# A nanobody against a deazaflavin-dependent oxidoreductase

The target is a deazaflavin-dependent oxidoreductase of the nitroreductase family, from Nonomuraea phyllanthi. The site spans several strands and their connecting loops, the end of a helix and the C-terminal tail. The binder is a nanobody of 124 residues, numbered sequentially along its chain, as is the target.

Target sequence: MYRGGRPGGLMRLLNRLDALMYGARWLPLSRTAVLKVAGRRSGAITSVPVAVTRHRGGEYLVSMLGPDANWVRNVRAAGGRAVLRRRGSEQPILLKEIPPEHRAEILRRYLAVAPGARPHLGLSPESPLPEFRRIAAAHPVFRIRPAGGDGLQAGQVPPS

Starting nanobody: QVQLVESGGGLVQPGGSLRLSCAASGFTISLYVTAWFRQAPGKEREGVSWLNTDGDSRTYVDSVKDRFTISRHNANNTVYLQMNMLKPEDTAIYYCAALNFFRRGRTFKLKSYWGQGTQVTVSS

The predicted pose of the binder on its target:
């Protein structure tokens, strides 16, 4: 939650720290990725490191920084359309936002994947589920789905 | 020839309405996320409204919620922005855009098509 009028510098620093952690090869490849999404102000591409959280056969992205994170705002503006880069391979995806009441178990699993988020949230994977329900509305969660059939085609190149 | 052409701008009094049109040629607009952006004098360009390719998901910047409506008519390959209850702060050049990711080699690149813009002026 913001206090006062100057949150941008801290948010940018935290985003840079996340990029350094995910850019390093200290994390398992199955947990790290780069999300590419159209910028809501410019219409130009943006890229941000993300951790993929697996839960009960689904894959999810979690915003540790909350709804004001630039990538969350960009994803919402782009209707969930993005590209996910993992281990040198890119996949067109559609991000579907999970309602707050369904986020708690995913958030708990996220803390196992992204231990750097534990101090920020004040929770651990061992924390009781009701604690995750308490913070669920403040931390957007998106399910990753393939974007097949939505206008992206393998090998298609637009006129240039 | 790939082209987006905006029309429907003009001068209107506060409280009035305008309907902007964005006609696409050379590509199928429903295969793209379609959007309206605006740029007021001396300000950076900002996104105003977005419509997903499936035609169901609409997003608006907070300052225009409940006043602006984006829609798409697939048969004539056109996107619209209905602007109601216009205010002087809505004065800007409005641009239509179509955006999607396409494969380029091993990566996907964002391709965006932009119109030339249409002026909206809200003044008493």
């Amino acid at each position: 939650m913001y206090r006062g009028g100057r949150p941008g510098g801290l948010m940018r620093l935290l985003n840079r720290l996340d990029a350094l952690m995910y850019g390093a090869r200290w994390l398992p490849l199955s947990r790290t990725a780069v999300l590419k999404v159209a910028g809501r102000r410019s219409g130009a591409i943006t890229s941000v490191p993300v951790a993929v959280t697996r839960h009960r056969g689904g894959e999810y992205l979690v915003s540790m920084l909350g709804p004001d994170a630039n990538w969350v705002r960009n994803v919402r503006a782009a209707g969930g359309r993005a590209v996910l880069r993992r281990r040198g391979s890119e996949q067109p995806i559609l991000l579907k936002e999970i309602p707050p009441e369904h986020r708690a178990e995913i958030l708990r699993r996220y803390l196992a994947v992204a231990p750097g988020a534990r101090p920020h949230l004040g929770l651990s994977p061992e924390s009781p589920l009701p604690e995750f329900r308490r913070i669920a509305a403040a931390h957007p969660v998106f399910r990753i789905r393939p974007a097949g059939g939505d206008g992206l085609q393998a090998g298609q190149v637009p006129p240039s | 020839q790939v082209q987006l052409v905006e029309s429907g701008g003009g001068l209107v009094q506060p409280g009035g309405s305008l309907r902007l049109s964005c006609a696409a040629s050379g590509f199928t607009i429903s295969l793209y996320v379609t959007a309206w952006f605006r740029q007021a004098p001396g300000k950076e360009r900002e996104g105003v409204s977005w419509l997903n390719t499936d035609g169901d998901s609409r997003t608006y910047v907070d300052s225009v919620k409940d006043r602006f409506t984006i829609s798409r008519h697939n048969a004539n390959n056109t996107v619209y922005l209905q602007m109601n209850m216009l205010k002087p702060e809505d004065t800007a050049i409005y641009y239509c855009a179509a955006l999607n990711f396409f494969r380029r080699g091993r990566t996907f690149k964002l391709k965006s098509y932009w119109g030339q813009g249409t002026q909206v002026t809200v003044s008493s």

Binding has not been measured; every structure and effect described here is computed. Each round alters the best design so far and is compared with it.

## CDR3 and the target's strands

Round 1 makes the change F101E in CDR3, where the phenylalanine rests against target K36, V37, I45, A82 and V83. The change is predicted to be harmful and is dropped. No reliable binding pose emerges, probably because a carboxylate is costly to bury among mostly nonpolar side chains, even with a lysine nearby.

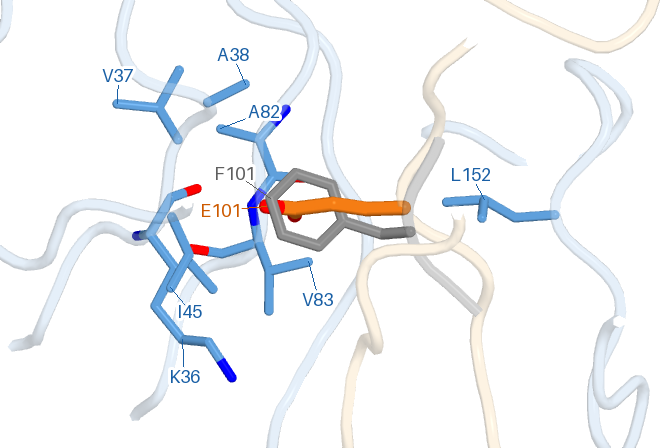
F101E, overlaid on the earlier pose near target K36, I45 and V83, with the old side chain gray, the new one orange and target residues blue. These views use one predicted model apiece and draw its polar contacts as dashes; some don't hold up in repeat predictions, and the text doesn't count them.

Round 2 combines V33T in CDR1 with L110R in CDR3. The valine touches target R81, and the leucine lies on target A44 and I45. The pair is expected to hurt and is not kept. The complex becomes uncertain; both changes make a nonpolar contact more polar, and either could be responsible.

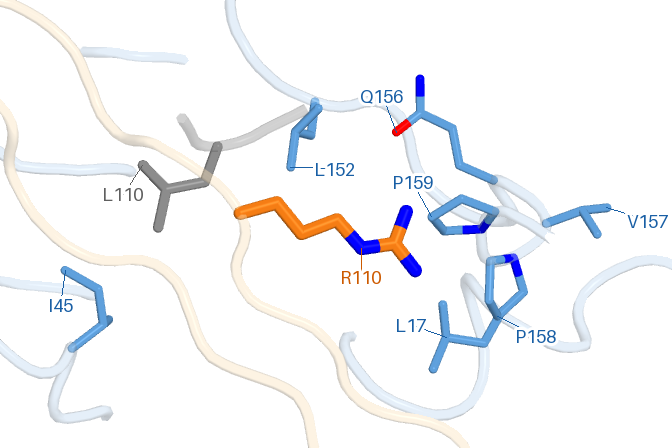
L110R with target I45, L152 and V157 to P159.

Round 3 brings together W50L, N52E and F101Y. In CDR2, W50 covers target A77 and N52 hydrogen-bonds to target R81 and the G79 backbone, while F101 occupies its patch around target V83. The set is predicted to be damaging and is discarded. With no dependable pose, the smaller side chain, the added charge and the new hydroxyl all remain suspects.

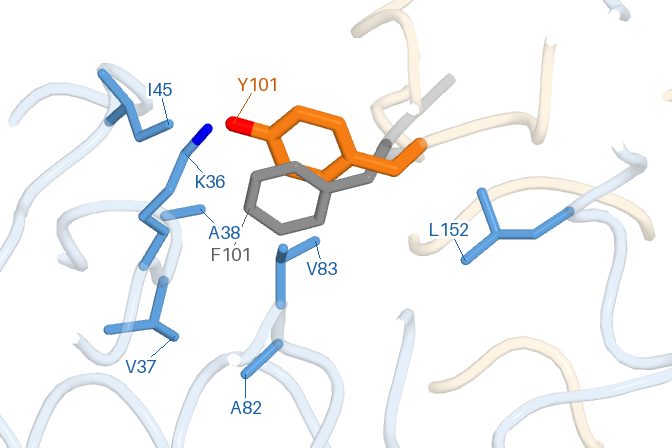
F101Y, overlaid on the earlier pose near target V37, I45 and V83.

Round 4 tries F108W. The phenylalanine lies on target V83, E90 and P92 and makes backbone hydrogen bonds with target K36 and E90. The change is predicted to be tolerated but brings no clear gain, so F108 stays. Tryptophan keeps these contacts and reaches target A154, while the salt bridge from binder E44 to target R41 disappears. There appears to be room for a larger ring.

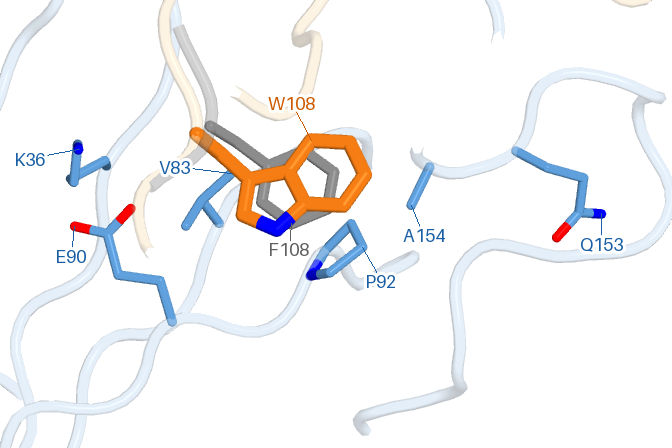
F108W among target K36, V83, E90, P92 and A154.

In round 5, R103W replaces a CDR3 arginine that has no consistent contact with the target. This is predicted to be harmful, and the arginine is retained. The binder no longer has a well-defined placement, a result the original contacts do not explain.

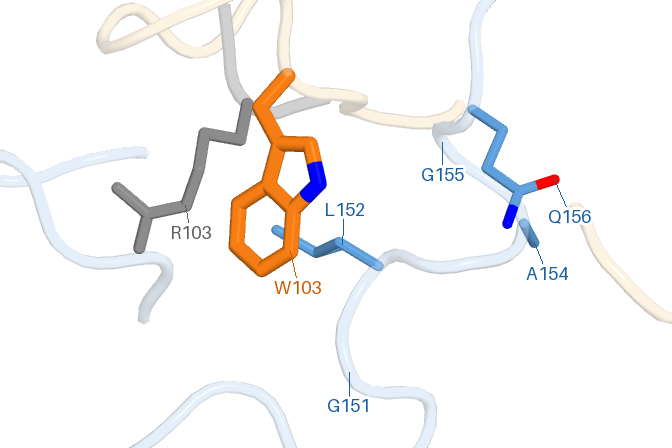
R103W beside target G151, L152 and A154 to Q156.

## The CDR loops around target R81 and L152

Round 6 introduces T53I in CDR2, where threonine both hydrogen-bonds to target R81 and leans against it. The change is predicted to be helpful and enters the best design so far. Isoleucine gives up the hydrogen bond but still lies against R81. Binder Y32 gains contact with target L152, while binder V33 leaves R81 and N52 loses its bond to target G79. Arginine has a long hydrocarbon stem, which may favor a nonpolar neighbor here.

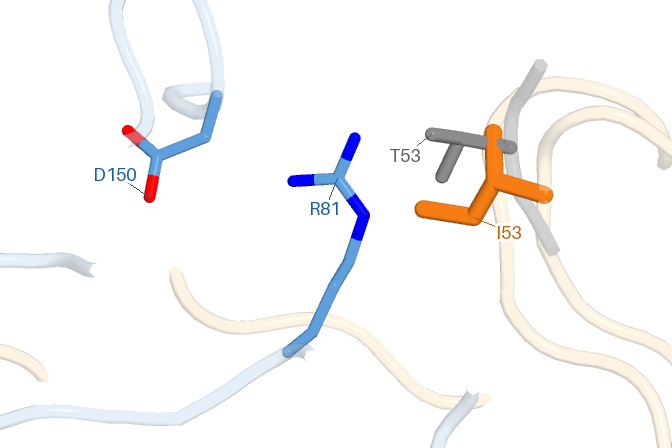
T53I next to target R81 and D150.

Round 7 tests F108N, at the ring that covers target V83, E90 and P92 and whose backbone bonds to E90. The change is predicted to be severely damaging and is rejected. No convincing pose remains. Since tryptophan is tolerated here, the likely cause is the loss of a broad nonpolar face, which a small amide cannot supply.

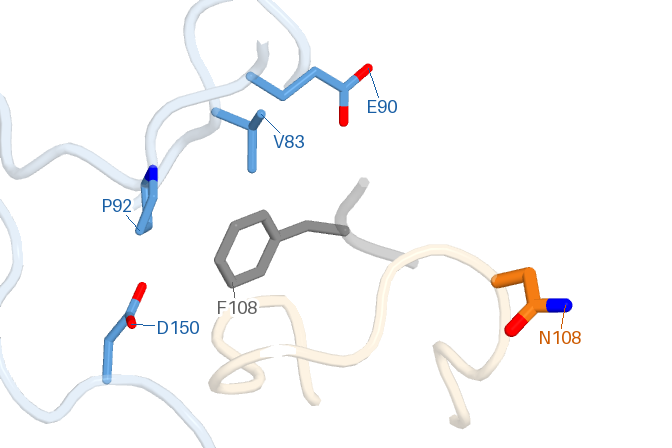
F108N, overlaid on the earlier pose near target V83, E90 and P92.

Round 8 joins Y32Q, F101Y and F108Y. Y32 touches target L152, and the phenylalanines flank target V83, with F101 toward I45 and F108 toward P92. Together the changes are expected to hurt badly, and none is kept. The pose is unresolved. Losing the ring at 32 or burying either new hydroxyl could account for this.

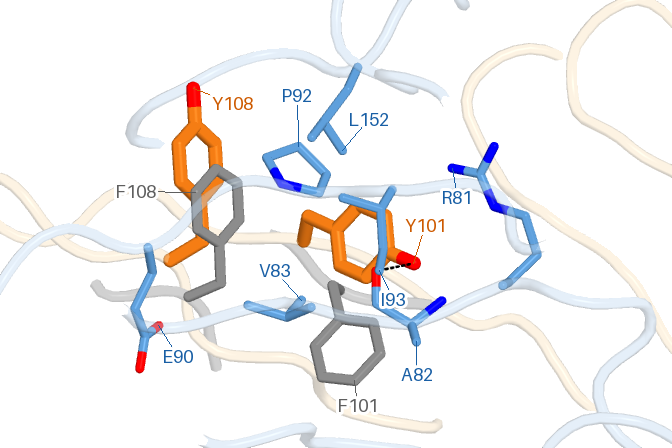
F101Y and F108Y with target A82, V83, E90 and P92.

Round 9 pairs V33M with F101M. V33 now sits against target A78, and F101 against target V37, I45, A82 and V83. The pair is predicted to be very harmful and is set aside. The binder finds no settled position although both residues stay nonpolar, which suggests that shape matters at one or both sites.

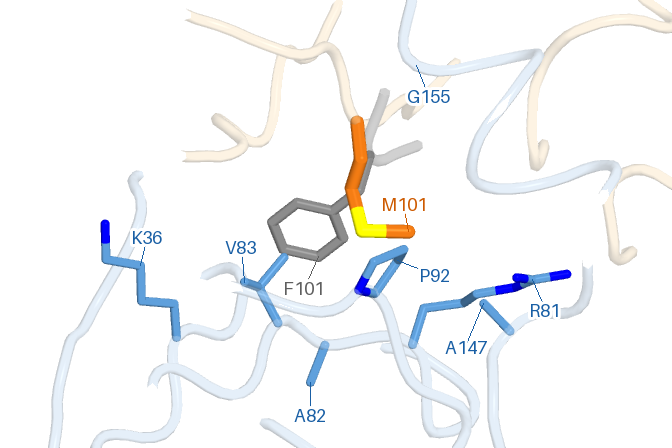
F101M near target K36, A82 and V83.

Round 10 makes Y32T and N100V. The tyrosine lies on target L152, while the CDR3 asparagine only grazes target R81, D150 and L152. A large harmful effect is predicted, so both are dropped. The complex is again poorly defined. Removing the ring is a plausible cause, but a branched valine could also distort CDR3.

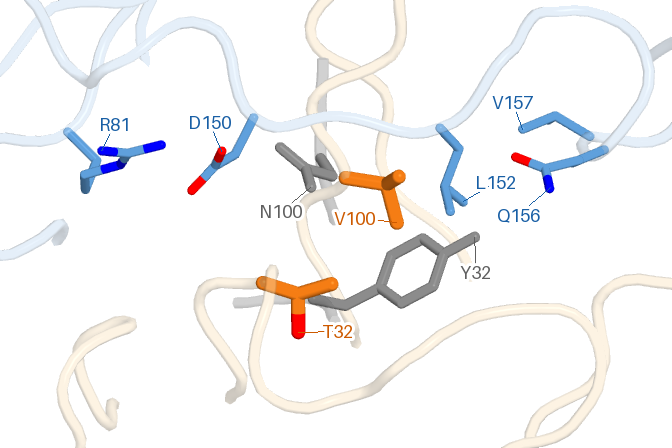
N100V and Y32T with target R81, D150 and L152.

Round 11 combines L31R in CDR1 with F108W. The leucine only brushes target L152, and the phenylalanine covers target V83, E90 and P92. The pair is predicted to be advantageous, and both changes are carried forward.

R31 lightly touches target G151, L152 and Q156. W108 keeps the old contacts, adds target G151 and regains the backbone bond to target K36. Elsewhere, binder D54 forms a salt bridge with target R81, and binder N100 and F101 hydrogen-bond to the backbone of target D150 and L152, respectively. The tail seems to settle against the binder. F108W alone was neutral in an earlier design, so R31 may contribute, but this round cannot divide the credit.

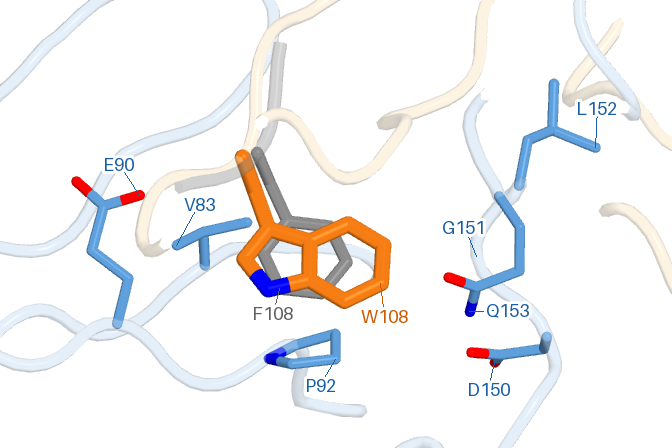
F108W with target V83, E90, P92 and D150 to Q153.

## The target's tail and the loop around its G43

Round 12 applies D54N, L99K and W108F. D54 pairs with the charge of target R81, L99 lies over target G43, and W108 spans target V83, E90, P92 and G151. The combination is predicted to be highly damaging and is abandoned. No credible pose results. Phenylalanine has already served at 108, so suspicion falls more on the lost charge or on lysine near the arginine-rich target loop, though neither is tested alone.

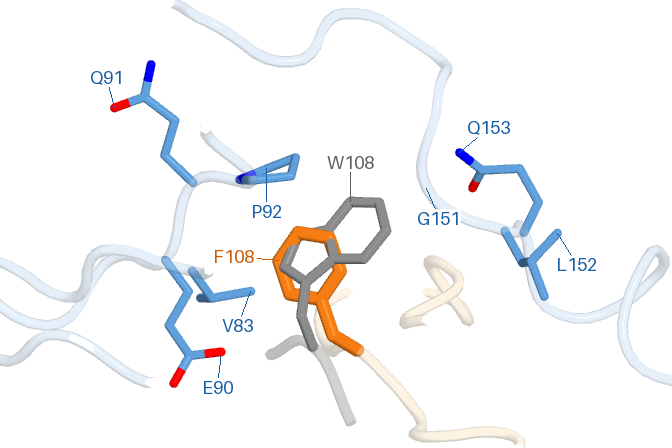
W108F, overlaid on the earlier pose near target V83, E90, P92 and G151.

Round 13 makes the single change R31Q, at the arginine that skims target G151, L152 and Q156. It is expected to hurt, and R31 stays. Glutamine holds no lasting contact, and the bridge from binder D54 to target R81 is lost. Arginine's reach or charge may help organize this edge despite its light touch.

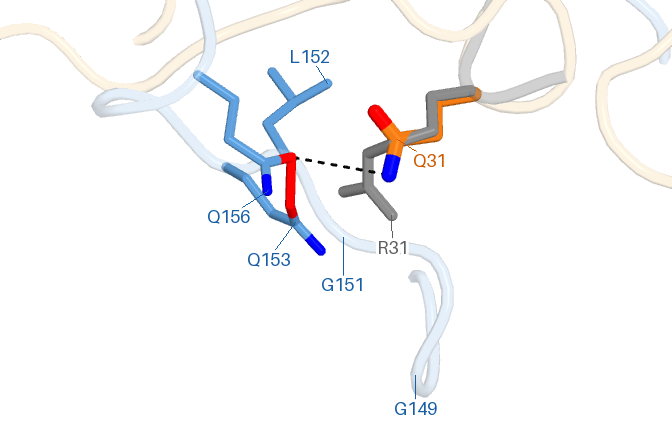
R31Q near target G151, L152 and Q156.

Round 14 groups T59D, R103P and Y113R. Binder T59 touches target A77 and bonds to the R76 backbone, binder R103 now shares a backbone hydrogen bond with target L152, and binder Y113 lies on target P158 and bonds to its backbone. The group is predicted to be very harmful and is discarded. Its placement is uncertain. Proline restricts the backbone and lacks an amide hydrogen, but either newly charged residue could also be at fault.

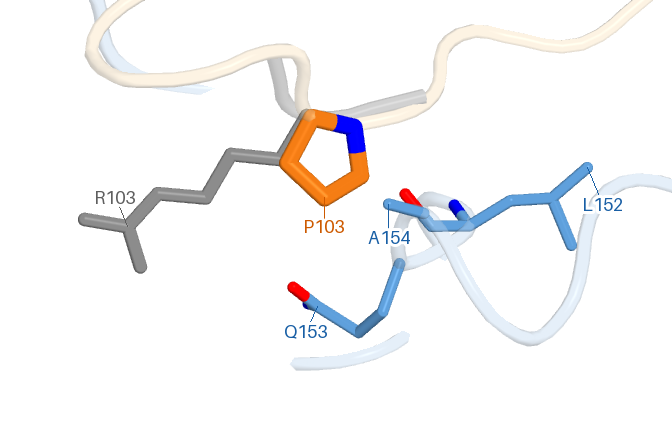
R103P, overlaid on the earlier pose beside target L152, Q153 and A154.

Round 15 couples R106G and Y113L, whose original residues hydrogen-bond to the backbone of target G88 and P158, respectively. The pair is predicted to be damaging and is not adopted. G106 has no stable contact, L113 hardly reaches P158, and the bonds from binder D54 to target R81 and binder N100 to target D150 vanish. Shortening these side chains probably loosens the edges of the interface.

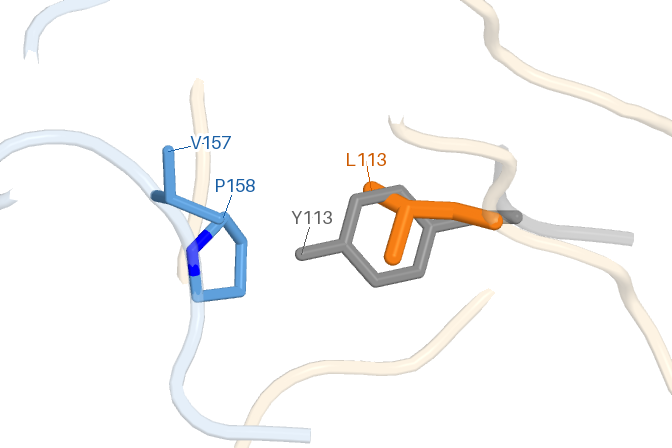
Y113L beside target V157 and P158.

Round 16 tries Y32L alone, at the tyrosine resting on target L152. This is expected to hurt greatly, and the tyrosine is kept. No trustworthy pose is found. Nonpolar character evidently is not enough: the ring or its hydroxyl may support the tail or the binder's own loops, consistent with the rounds containing Y32Q and Y32T.

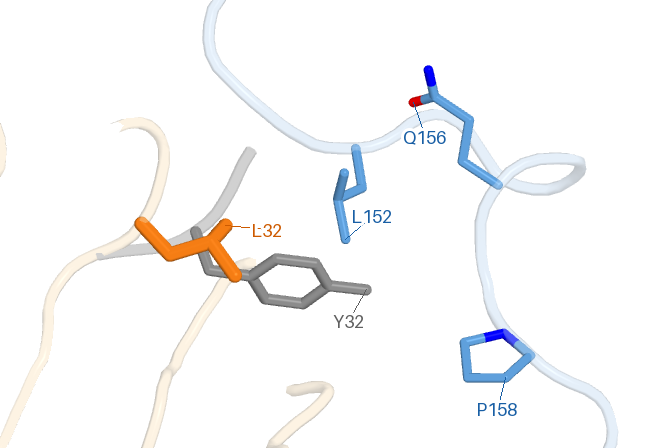
Y32L with target L152, Q156 and P158.

Round 17 combines G26S, L99K and R103T. Binder G26 grazes target P158, L99 covers target G43, and R103 pairs with the backbone of target L152. The changes are predicted to be strongly damaging and are dropped. The pose is indeterminate. L99K recurs from round 12 and position 103 was sensitive in round 5, so no single cause can be assigned.

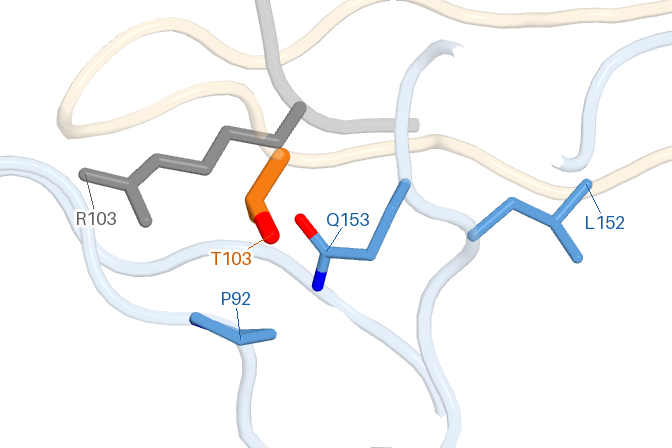
R103T, overlaid on the earlier pose near target P92, L152 and Q153.

Round 18 makes V33I, F102L and S112T. V33 now only just reaches target A78 and R81, F102 lies against target L152 and V157, and S112 has no persistent contact. The set is expected to help and is carried forward.

I33 rests on target A78, L102 keeps target V157, and T112 hydrogen-bonds to the backbone of target G43. These modest adjustments may improve the fit, though their separate effects are unknown. The gain comes despite losing the links from binder R45, D54 and N100 to target S42, R81 and D150, respectively.

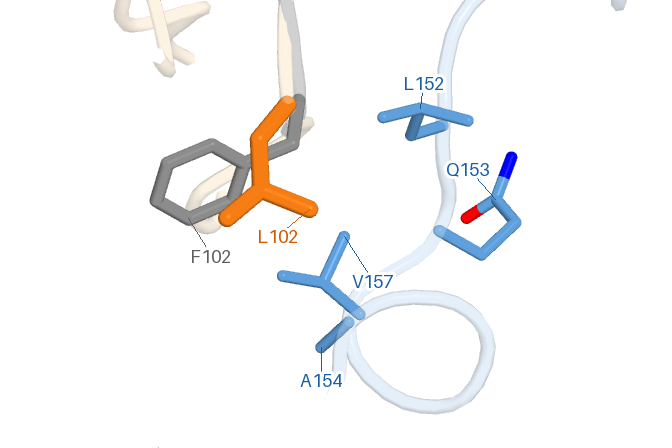
F102L with target L152, Q153, A154 and V157.

## The whole interface

The best design overall carries L31R, V33I, T53I, F102L, F108W and S112T. It is predicted to be a large improvement on the start, and its interface is modelled with confidence.

Final nanobody: QVQLVESGGGLVQPGGSLRLSCAASGFTISRYITAWFRQAPGKEREGVSWLNIDGDSRTYVDSVKDRFTISRHNANNTVYLQMNMLKPEDTAIYYCAALNFLRRGRTWKLKTYWGQGTQVTVSS

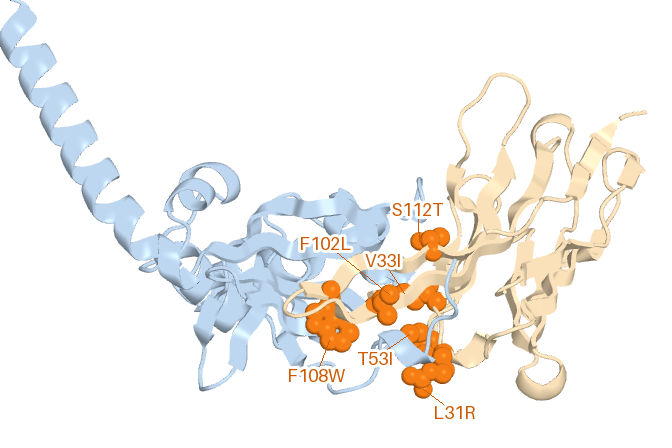
The whole final complex, with the target pale blue, the binder pale orange and side chains that differ from the start as orange spheres.

The predictions favor a nonpolar CDR3 core on the target's strands: phenylalanine at binder 101 against target I45, A82 and V83, and a large aromatic residue at binder 108 over target V83, E90 and P92. Binder L99 and L110, helped by framework F37 and W114, cover the target's stretch from R41 to I45, where binder G47 and T112 add hydrogen bonds to the backbone.

Around this core, they favor isoleucine at binder 53 against target R81, tyrosine at 32 and arginine at 31. Binder W50 and T59 meet target A77, while I33 and L102, supported only as part of a set, meet target A78 and V157.

They disfavor an acid at binder 101, a small polar residue at 108, leucine at 32 and tryptophan at 103. Positive charge at 99 or 110 is also suspect, though tested only in combination. Overall, the predictions reward well-fitted nonpolar surfaces and backbone hydrogen bonds, while individual salt bridges appear dispensable.